Mutations in a minibinder directed at a GIT1 domain protein

The target is the ARF GTPase-activating protein GIT1 C-terminal domain-containing protein of Brugia timori.

Target sequence: MVAILISRILTIIPEERRTPAVETCLQRMSDSTVILSAKCNAPTFSVNDTCAAAFAVANSAKQLLVNVHQF

Starting binder sequence: SKEKKKYKKKLKQIKKVRDEIKRIKKLLDKLEERVKKAKKEGDDDSDDVKSAEKIVKKAKKEINELLDEVDKLIEKYSKKIRD

Structure prediction before any mutation:
């Protein structure tokens, strides 16, 4: 799932906007989404761990928007 | 024309990206439900649960903003296909 998410988002970003900063944001967003999914589906629910993953997803999405104001 | 077919292919890819972001939104909705349930069942006013509610709201706001930008991109390419 992680490789598919990164690949699909990269296809819609203009090549001139595919900077290392954008790729880093995508990698962090993808990694955080994997962790979020795992924590949400875990047999033992850890509020702190799961919300830390959600915070990372949110921050990565915000940074992506800042770095790619035109998709 | 070749250019309209290129735009249609790109539009299809953008819609797949929207679907992936919507999947993230559904995960956040599920997280919100679990936090609310933990708050009720725990009968606990711990700072952890209060912080979790705020974090989930902020995360949903940022994901919705990302979805809005993707929707703008969909409209942009849809217009290019019509024109």
């Amino acid at each position: 799932m992680v490789a598919i998410l990164i690949s699909r988002i990269l296809t819609i970003i203009p090549e001139e906007r595919r900077t290392p900063a954008v790729e880093t944001c995508l990698q962090r967003m993808s990694d955080s989404t994997v962790i979020l999914s795992a924590k949400c589906n875990a047999p033992t629910f850890s509020v702190n761990d799961t919300c830390a993953a959600a915070f990372a997803v949110a921050n990565s999405a915000k940074q992506l928007l800042v770095n790619v104001h035109q998709f | 024309s070749k250019e309209k077919k290129k735009y249609k292919k790109k539009l299809k890819q953008i819609k797949k990206v929207r679907d992936e972001i919507k999947r993230i939104k559904k995960l956040l909705d599920k997280l919100e439900e679990r936090v609310k349930k933990a708050k009720k069942e725990g009968d606990d006013d711990s700072d952890d649960v209060k912080s979790a509610e705020k974090i989930v709201k902020k995360a949903k706001k940022e994901i919705n903003e990302l979805l809005d930008e993707v929707d703008k991109l969909i409209e942009k390419y849809s217009k290019k296909i019509r024109d």

All structures and outcomes described here are computed predictions, and none has been measured in an experiment.

The first trial makes Leu31Trp in the binder's first helix and Ile55Arg in its second, and the variant ranks worse than the starting design. Neither design is placed on the target with confidence, so contacts cannot explain the difference. The starting design remains the template, the best design so far and the one on which the next mutations are made.

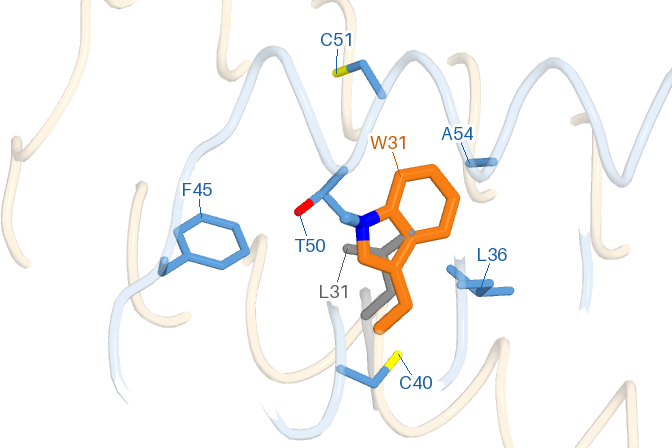
Leu31Trp, with the old side chain in gray, the new one in orange, and target residues including Phe45, Thr50 and Cys51 in blue. In every panel, a dashed line is a polar contact in that particular model; the text goes by what most predictions agree on, which may be fewer bonds.

With Lys16Asp, in the first helix, the design scores far above the template. It now has a defined placement, in which Asp16 just grazes target Arg8. So light a contact suggests an electrostatic benefit: lysine would repel the arginine, whereas aspartate complements it. This variant becomes the template.

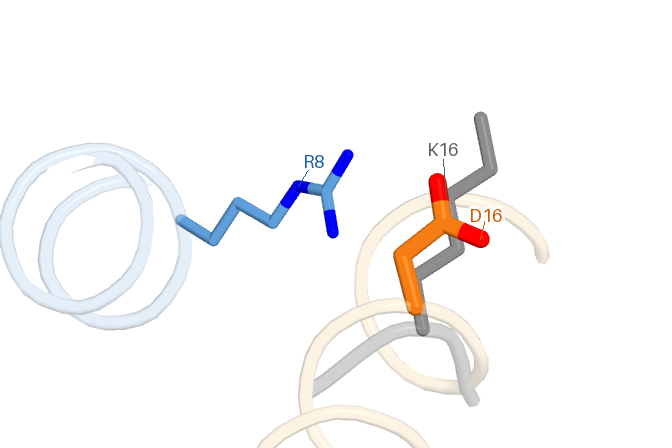
Lys16Asp beside target Arg8.

Leu27Val, further along the same helix, is predicted to bind much more weakly and is dropped. Leu27 rests against target Leu36 and Ser37, but with valine the binder has no reliable placement. Valine is shorter and less suited to a helix, so it probably cannot fill the same space.

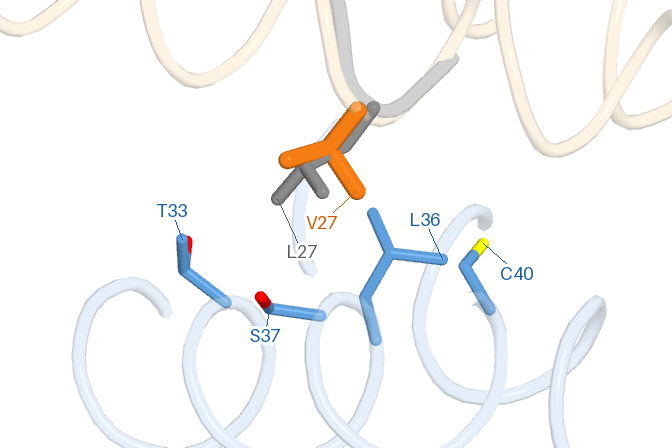
Leu27Val with target Thr33, Leu36, Ser37 and Cys40.

The next trial pairs Ile14His in the first helix with Ser46Pro in the second, and it comes out ahead in the prediction. His14 lies against target Ile12, as the isoleucine did. Position 46 has no lasting target contact in either form, though proline may suit the beginning of a helix. Elsewhere, binder Gln13, Ile24 and Ala38 gain contacts with target Thr11, Leu5 and Phe45, respectively, while binder Lys10 and Leu73 lose theirs with target Thr11 and Ile12. The credit cannot be divided, and both mutations are kept.

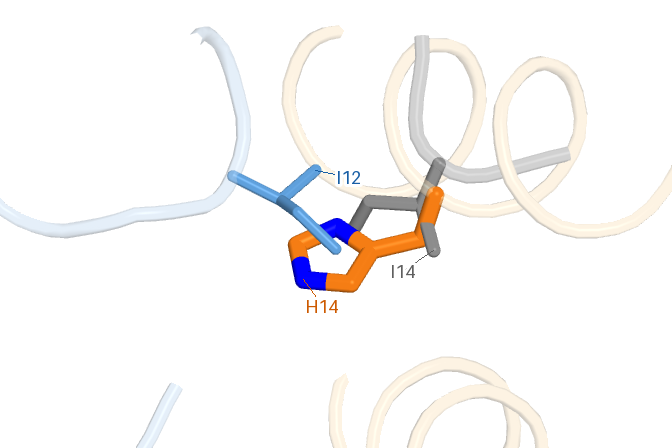
Ile14His beside target Ile12.

Asp19Ser and Ala59Ser together give a design that is expected to be a stronger binder. Position 19, in the first helix, stays clear of steady contact. In the second helix, Ala59 sits against target Ala54, and serine adds a hydroxyl that hydrogen-bonds to that residue's backbone, while binder Ile55 loses touch with it. The new bond is a plausible source of the gain, although the loss of charge at position 19 may also matter. Both mutations enter the template.

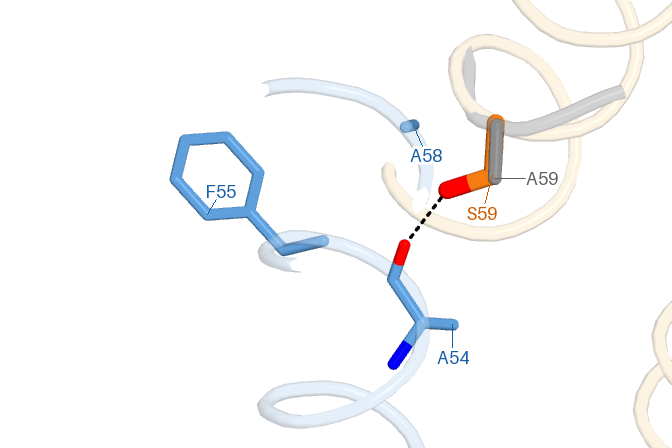
Ala59Ser with target Ala54, Phe55 and Ala58.

Combining His14Leu and Leu31Asp in the first helix yields a variant that ranks far worse. In the template, His14 meets target Ile12, and Leu31 nestles among target Phe45, Thr50 and Cys51; the variant has no dependable position. Burying a carboxylate in that largely nonpolar patch is the likelier cause, but neither mutation is tested alone, and neither is kept.

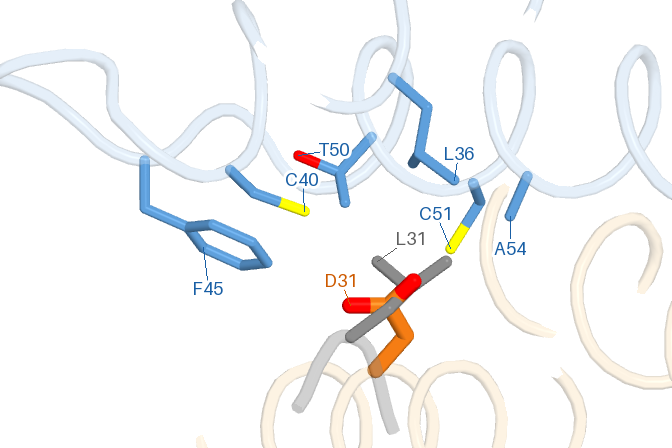
Leu31Asp among target Cys40, Phe45, Thr50 and Cys51.

In the second helix, Ser59Ile with Glu62Met scores far below the template. Ile59 presses on target Ala54 and Phe55 but lacks the hydroxyl for the backbone hydrogen bond. Met62 still meets target Ala58, yet gives up the glutamate's contact with the oppositely charged target Lys62. Added hydrophobic surface seems a poor exchange for these polar groups, and the pair is discarded.

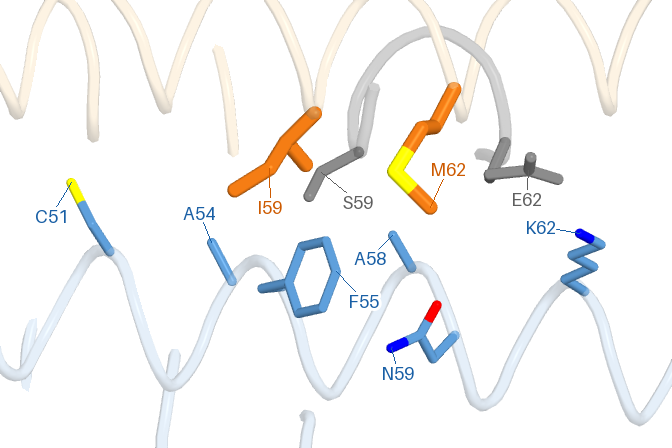
Ser59Ile and Glu62Met with target Ala54, Phe55, Ala58 and Lys62.

Ile63Glu and Leu66Lys, also in the second helix, make what is expected to be a much weaker binder. Ile63 lightly brushes target Val57 and Ala61, and Leu66 lies against target Leu65 and Phe71. Once both are charged, the binder's placement becomes uncertain, perhaps because these nonpolar neighbors cannot replace the water that charged groups must shed. The template stands.

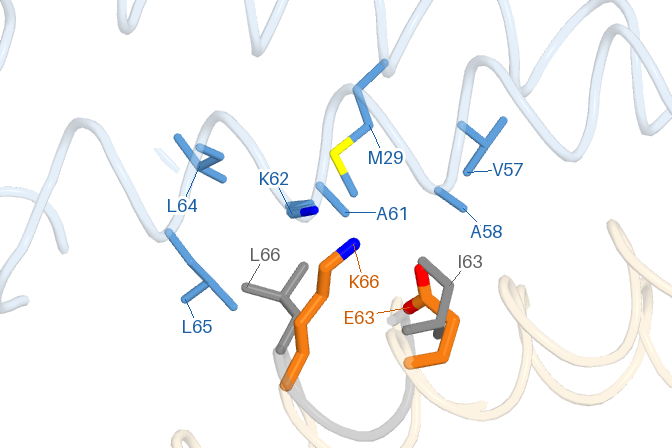
Ile63Glu and Leu66Lys, overlaid on the template's pose, near target Val57, Ala61 and Leu65.

A trial of Val17Leu in the first helix and Asp44Glu in the connecting loop comes out far behind in the prediction. Val17 fits against target Arg8, Ile9 and Ile12, and leucine keeps only the two isoleucines. Glu44 reaches target Val47 more fully than aspartate does, but binder Leu66 and Leu73 both lose target Phe71. The larger residue at position 17 may shift how the helices sit, though the loop mutation could contribute. Both are set aside.

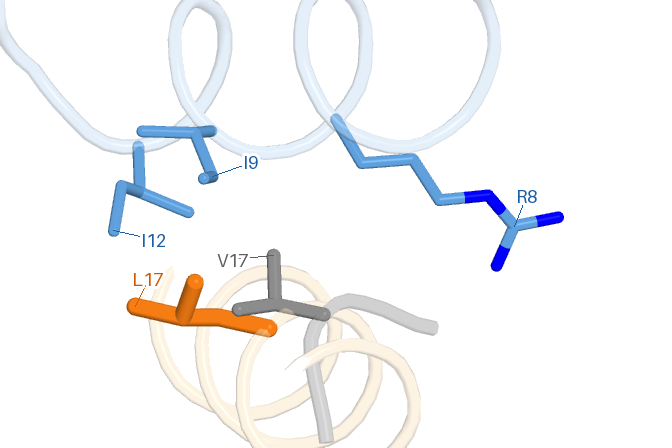
Val17Leu with target Arg8, Ile9 and Ile12.

The second-helix pair Ile55Trp and Glu69Gln is predicted to bind far more weakly. Ile55 spans target Cys51 and Phe55, whereas tryptophan retains only the phenylalanine. At position 69, the contact moves from target Leu65 to Phe71. An ill-fitting ring or the lost negative charge could be responsible, and the template is unchanged.

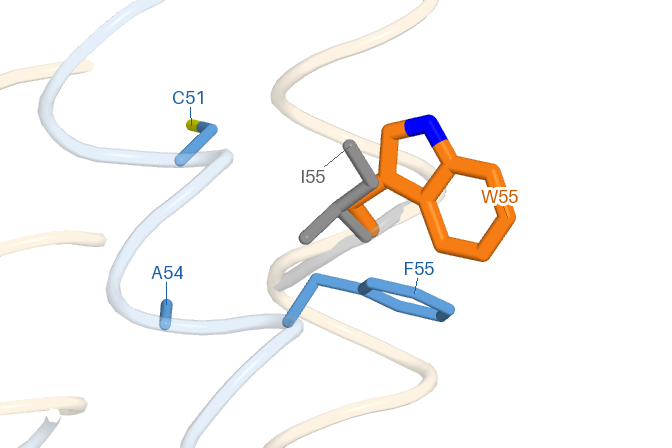
Ile55Trp with target Cys51, Ala54 and Phe55.

With Asp16Ala and Arg34Lys in the first helix, the design ranks far worse and is not retained. Asp16 by now lies against target Arg8, which alanine scarcely reaches. Arg34 hydrogen-bonds to the backbone of target Cys40 and Ala42; lysine touches target Cys40 and Phe45 but forms neither bond. Arginine's branched end can bridge several carbonyl groups, so positive charge alone may not suffice here. Either loss could account for the result.

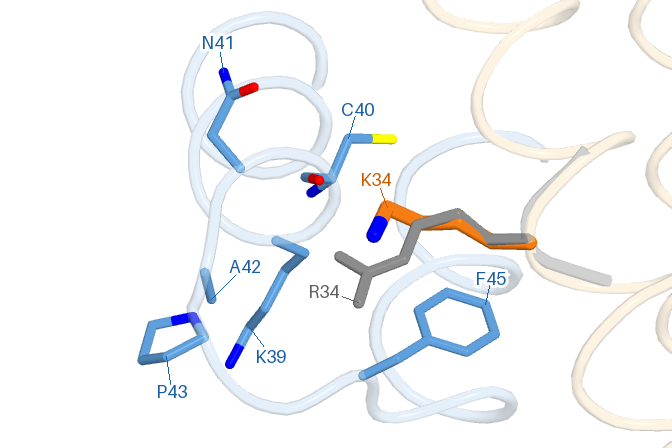
Arg34Lys with target Cys40, Ala42, Pro43 and Phe45.

Gln13Tyr, made alone in the first helix, scores far below the template. Glutamine rests on target Thr11, and with tyrosine no trustworthy arrangement of the complex emerges. The rigid ring may be too bulky for a site that accepts a flexible amide. Gln13 stays.

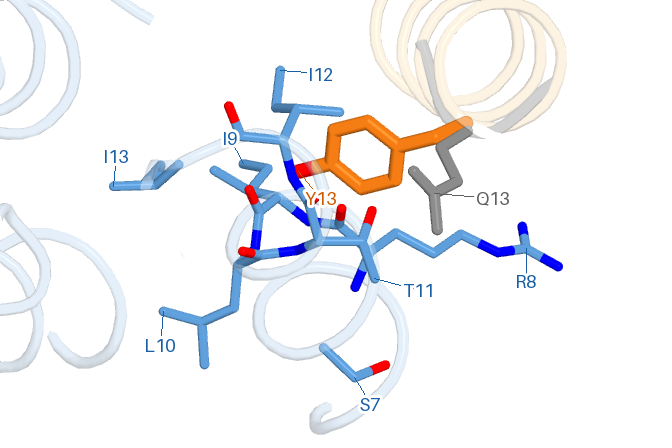
Gln13Tyr, overlaid on the template's pose, near target Arg8, Thr11 and Ile12.

Ile55Leu and Glu62Gly, both in the second helix, put the design far behind in the prediction. Leucine keeps the contacts with target Cys51 and Phe55, while glycine loses target Lys62 and hardly meets target Ala58. Since glycine also tends to loosen helices, suspicion falls mainly on position 62, although the trial does not isolate it. Neither mutation is carried forward.

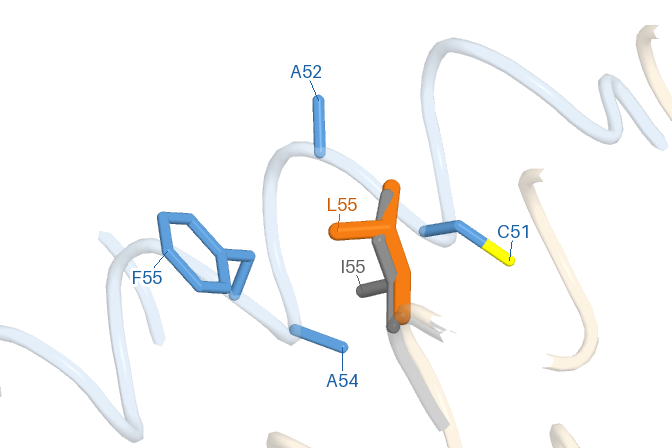
Ile55Leu with target Cys51, Ala54 and Phe55.

The single mutation Ile63Met is predicted to bind much more weakly. This second-helix position trades glancing contacts with target Val57 and Ala61 for a fuller one with target Met29. The contacts do not explain the decline, and the template keeps isoleucine.

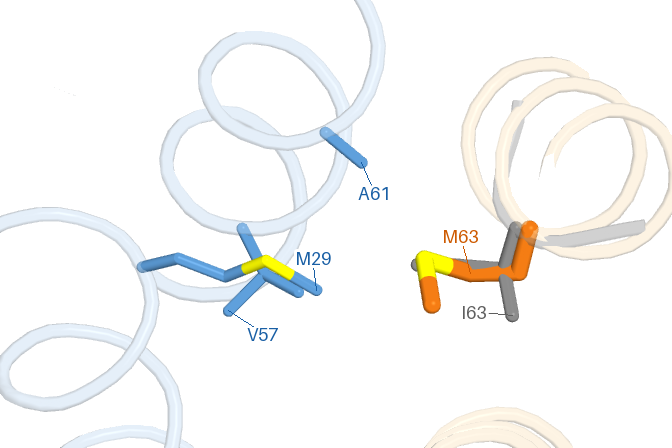
Ile63Met with target Met29, Val57 and Ala61.

Val35Leu, late in the first helix, is predicted to bind more tightly. Valine contacts target Phe45, whereas the longer leucine reaches target Val47. Binder Asp44 also settles against that valine, binder Arg34 adds a hydrogen bond to the backbone of target Pro43, and binder Ile24 gains target Val57. The extra reach appears to seat the helix better beside the target's loop, and this design becomes the template.

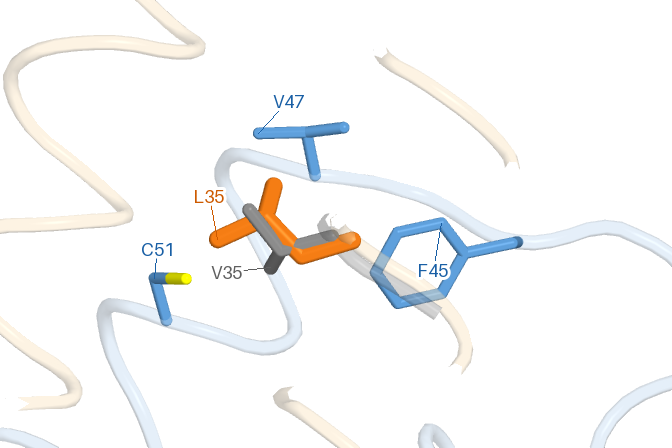
Val35Leu with target Phe45, Val47 and Cys51.

Lys6Tyr, early in the first helix, ranks about level with the template. Neither side chain holds a steady contact with the target, which may explain the tolerance. Binder Lys10 regains a hydrogen bond to the backbone of target Thr11 without evident benefit, and the mutation is not adopted.

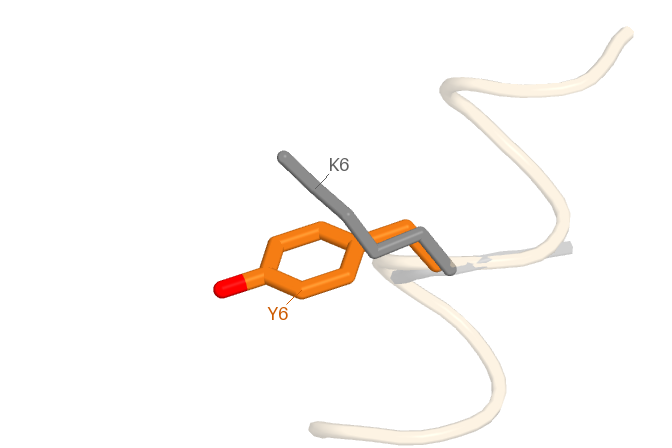
Lys6Tyr, with no target residue near enough to be drawn.

Val17Ala ranks worse, so valine remains. Its snug fit against target Arg8, Ile9 and Ile12 gives way to faint contacts with those residues and target Thr11. Binder Glu20 and Ile21 pick up target Ile9, and binder Val70 picks up target Ile12, apparently without making up for the missing methyl groups.

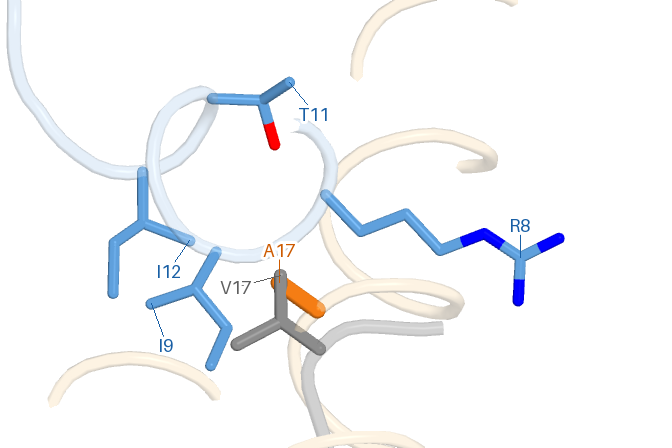
Val17Ala with target Arg8, Ile9, Thr11 and Ile12.

With Glu69Ala in the second helix, the design is expected to be a weaker binder and is dropped. Glutamate lies along target Leu65 and Phe71, while alanine only skims the leucine. The carbon chain of a charged residue can cover nonpolar surface, and that may be what is lost.

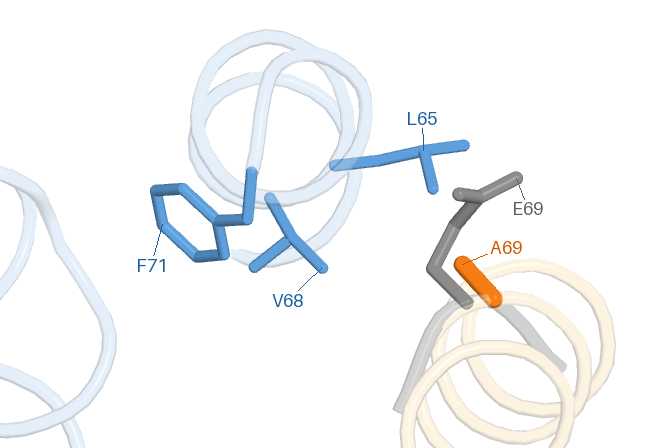
Glu69Ala with target Leu65, Val68 and Phe71.

Arg23Asp, a charge reversal in the first helix, scores far below the template. Neither residue touches the target consistently, so direct contacts offer no explanation. Binder Ile24 loses target Leu5 and Val57, while binder Glu69 gains a hydrogen bond to target His69. Aspartate may disturb the helix or its charge balance, and arginine is retained.

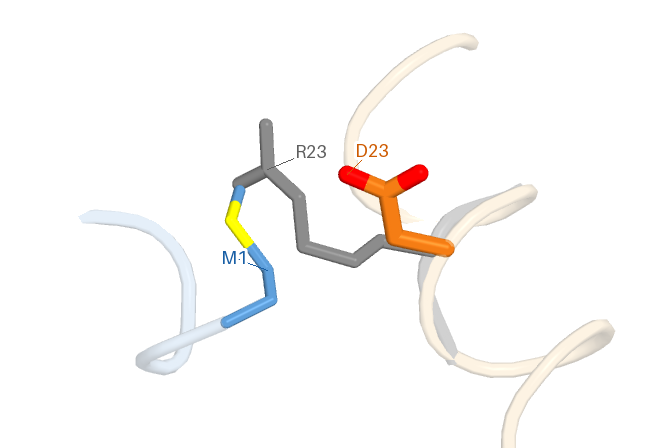
Arg23Asp with target Met1.

The best design overall carries Ile14His, Lys16Asp, Asp19Ser, Val35Leu, Ser46Pro and Ala59Ser. It ranks far better than the starting design, and its interface is predicted with confidence.

Final binder sequence: SKEKKKYKKKLKQHKDVRSEIKRIKKLLDKLEERLKKAKKEGDDDPDDVKSAEKIVKKSKKEINELLDEVDKLIEKYSKKIRD

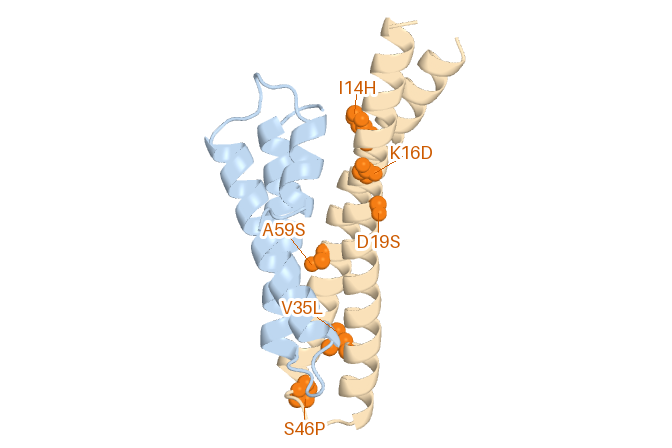
The whole final complex, with the target in pale blue, the binder in pale orange and side chains that differ from the start as orange spheres.

Against this target, the predictions favor two helices bearing aliphatic side chains of closely matched size. Single mutations support binder Val17 against target Ile9 and Ile12, Leu27 against target Leu36, and Leu35 against target Val47, as well as keeping binder Ile63. Paired mutations suggest, less firmly, keeping binder Leu31 and Ile55 around target Cys51, and Leu66 against target Leu65 and Phe71.

Around this core, the predictions favor acidic residues at binder positions 16 and 62, facing target Arg8 and Lys62; the untested binder Glu20 also forms a modelled salt bridge with that arginine. Binder Arg34 and Ser59 supply hydrogen bonds to the target backbone, though, like Glu62, they are varied only alongside other mutations. Binder Gln13, Arg23 and Glu69 are best preserved. The changes to avoid, by these predictions, are placing charges in the nonpolar core, putting large rings at close contacts, shortening side chains that already fit, and trading a well-placed polar group for hydrophobic bulk.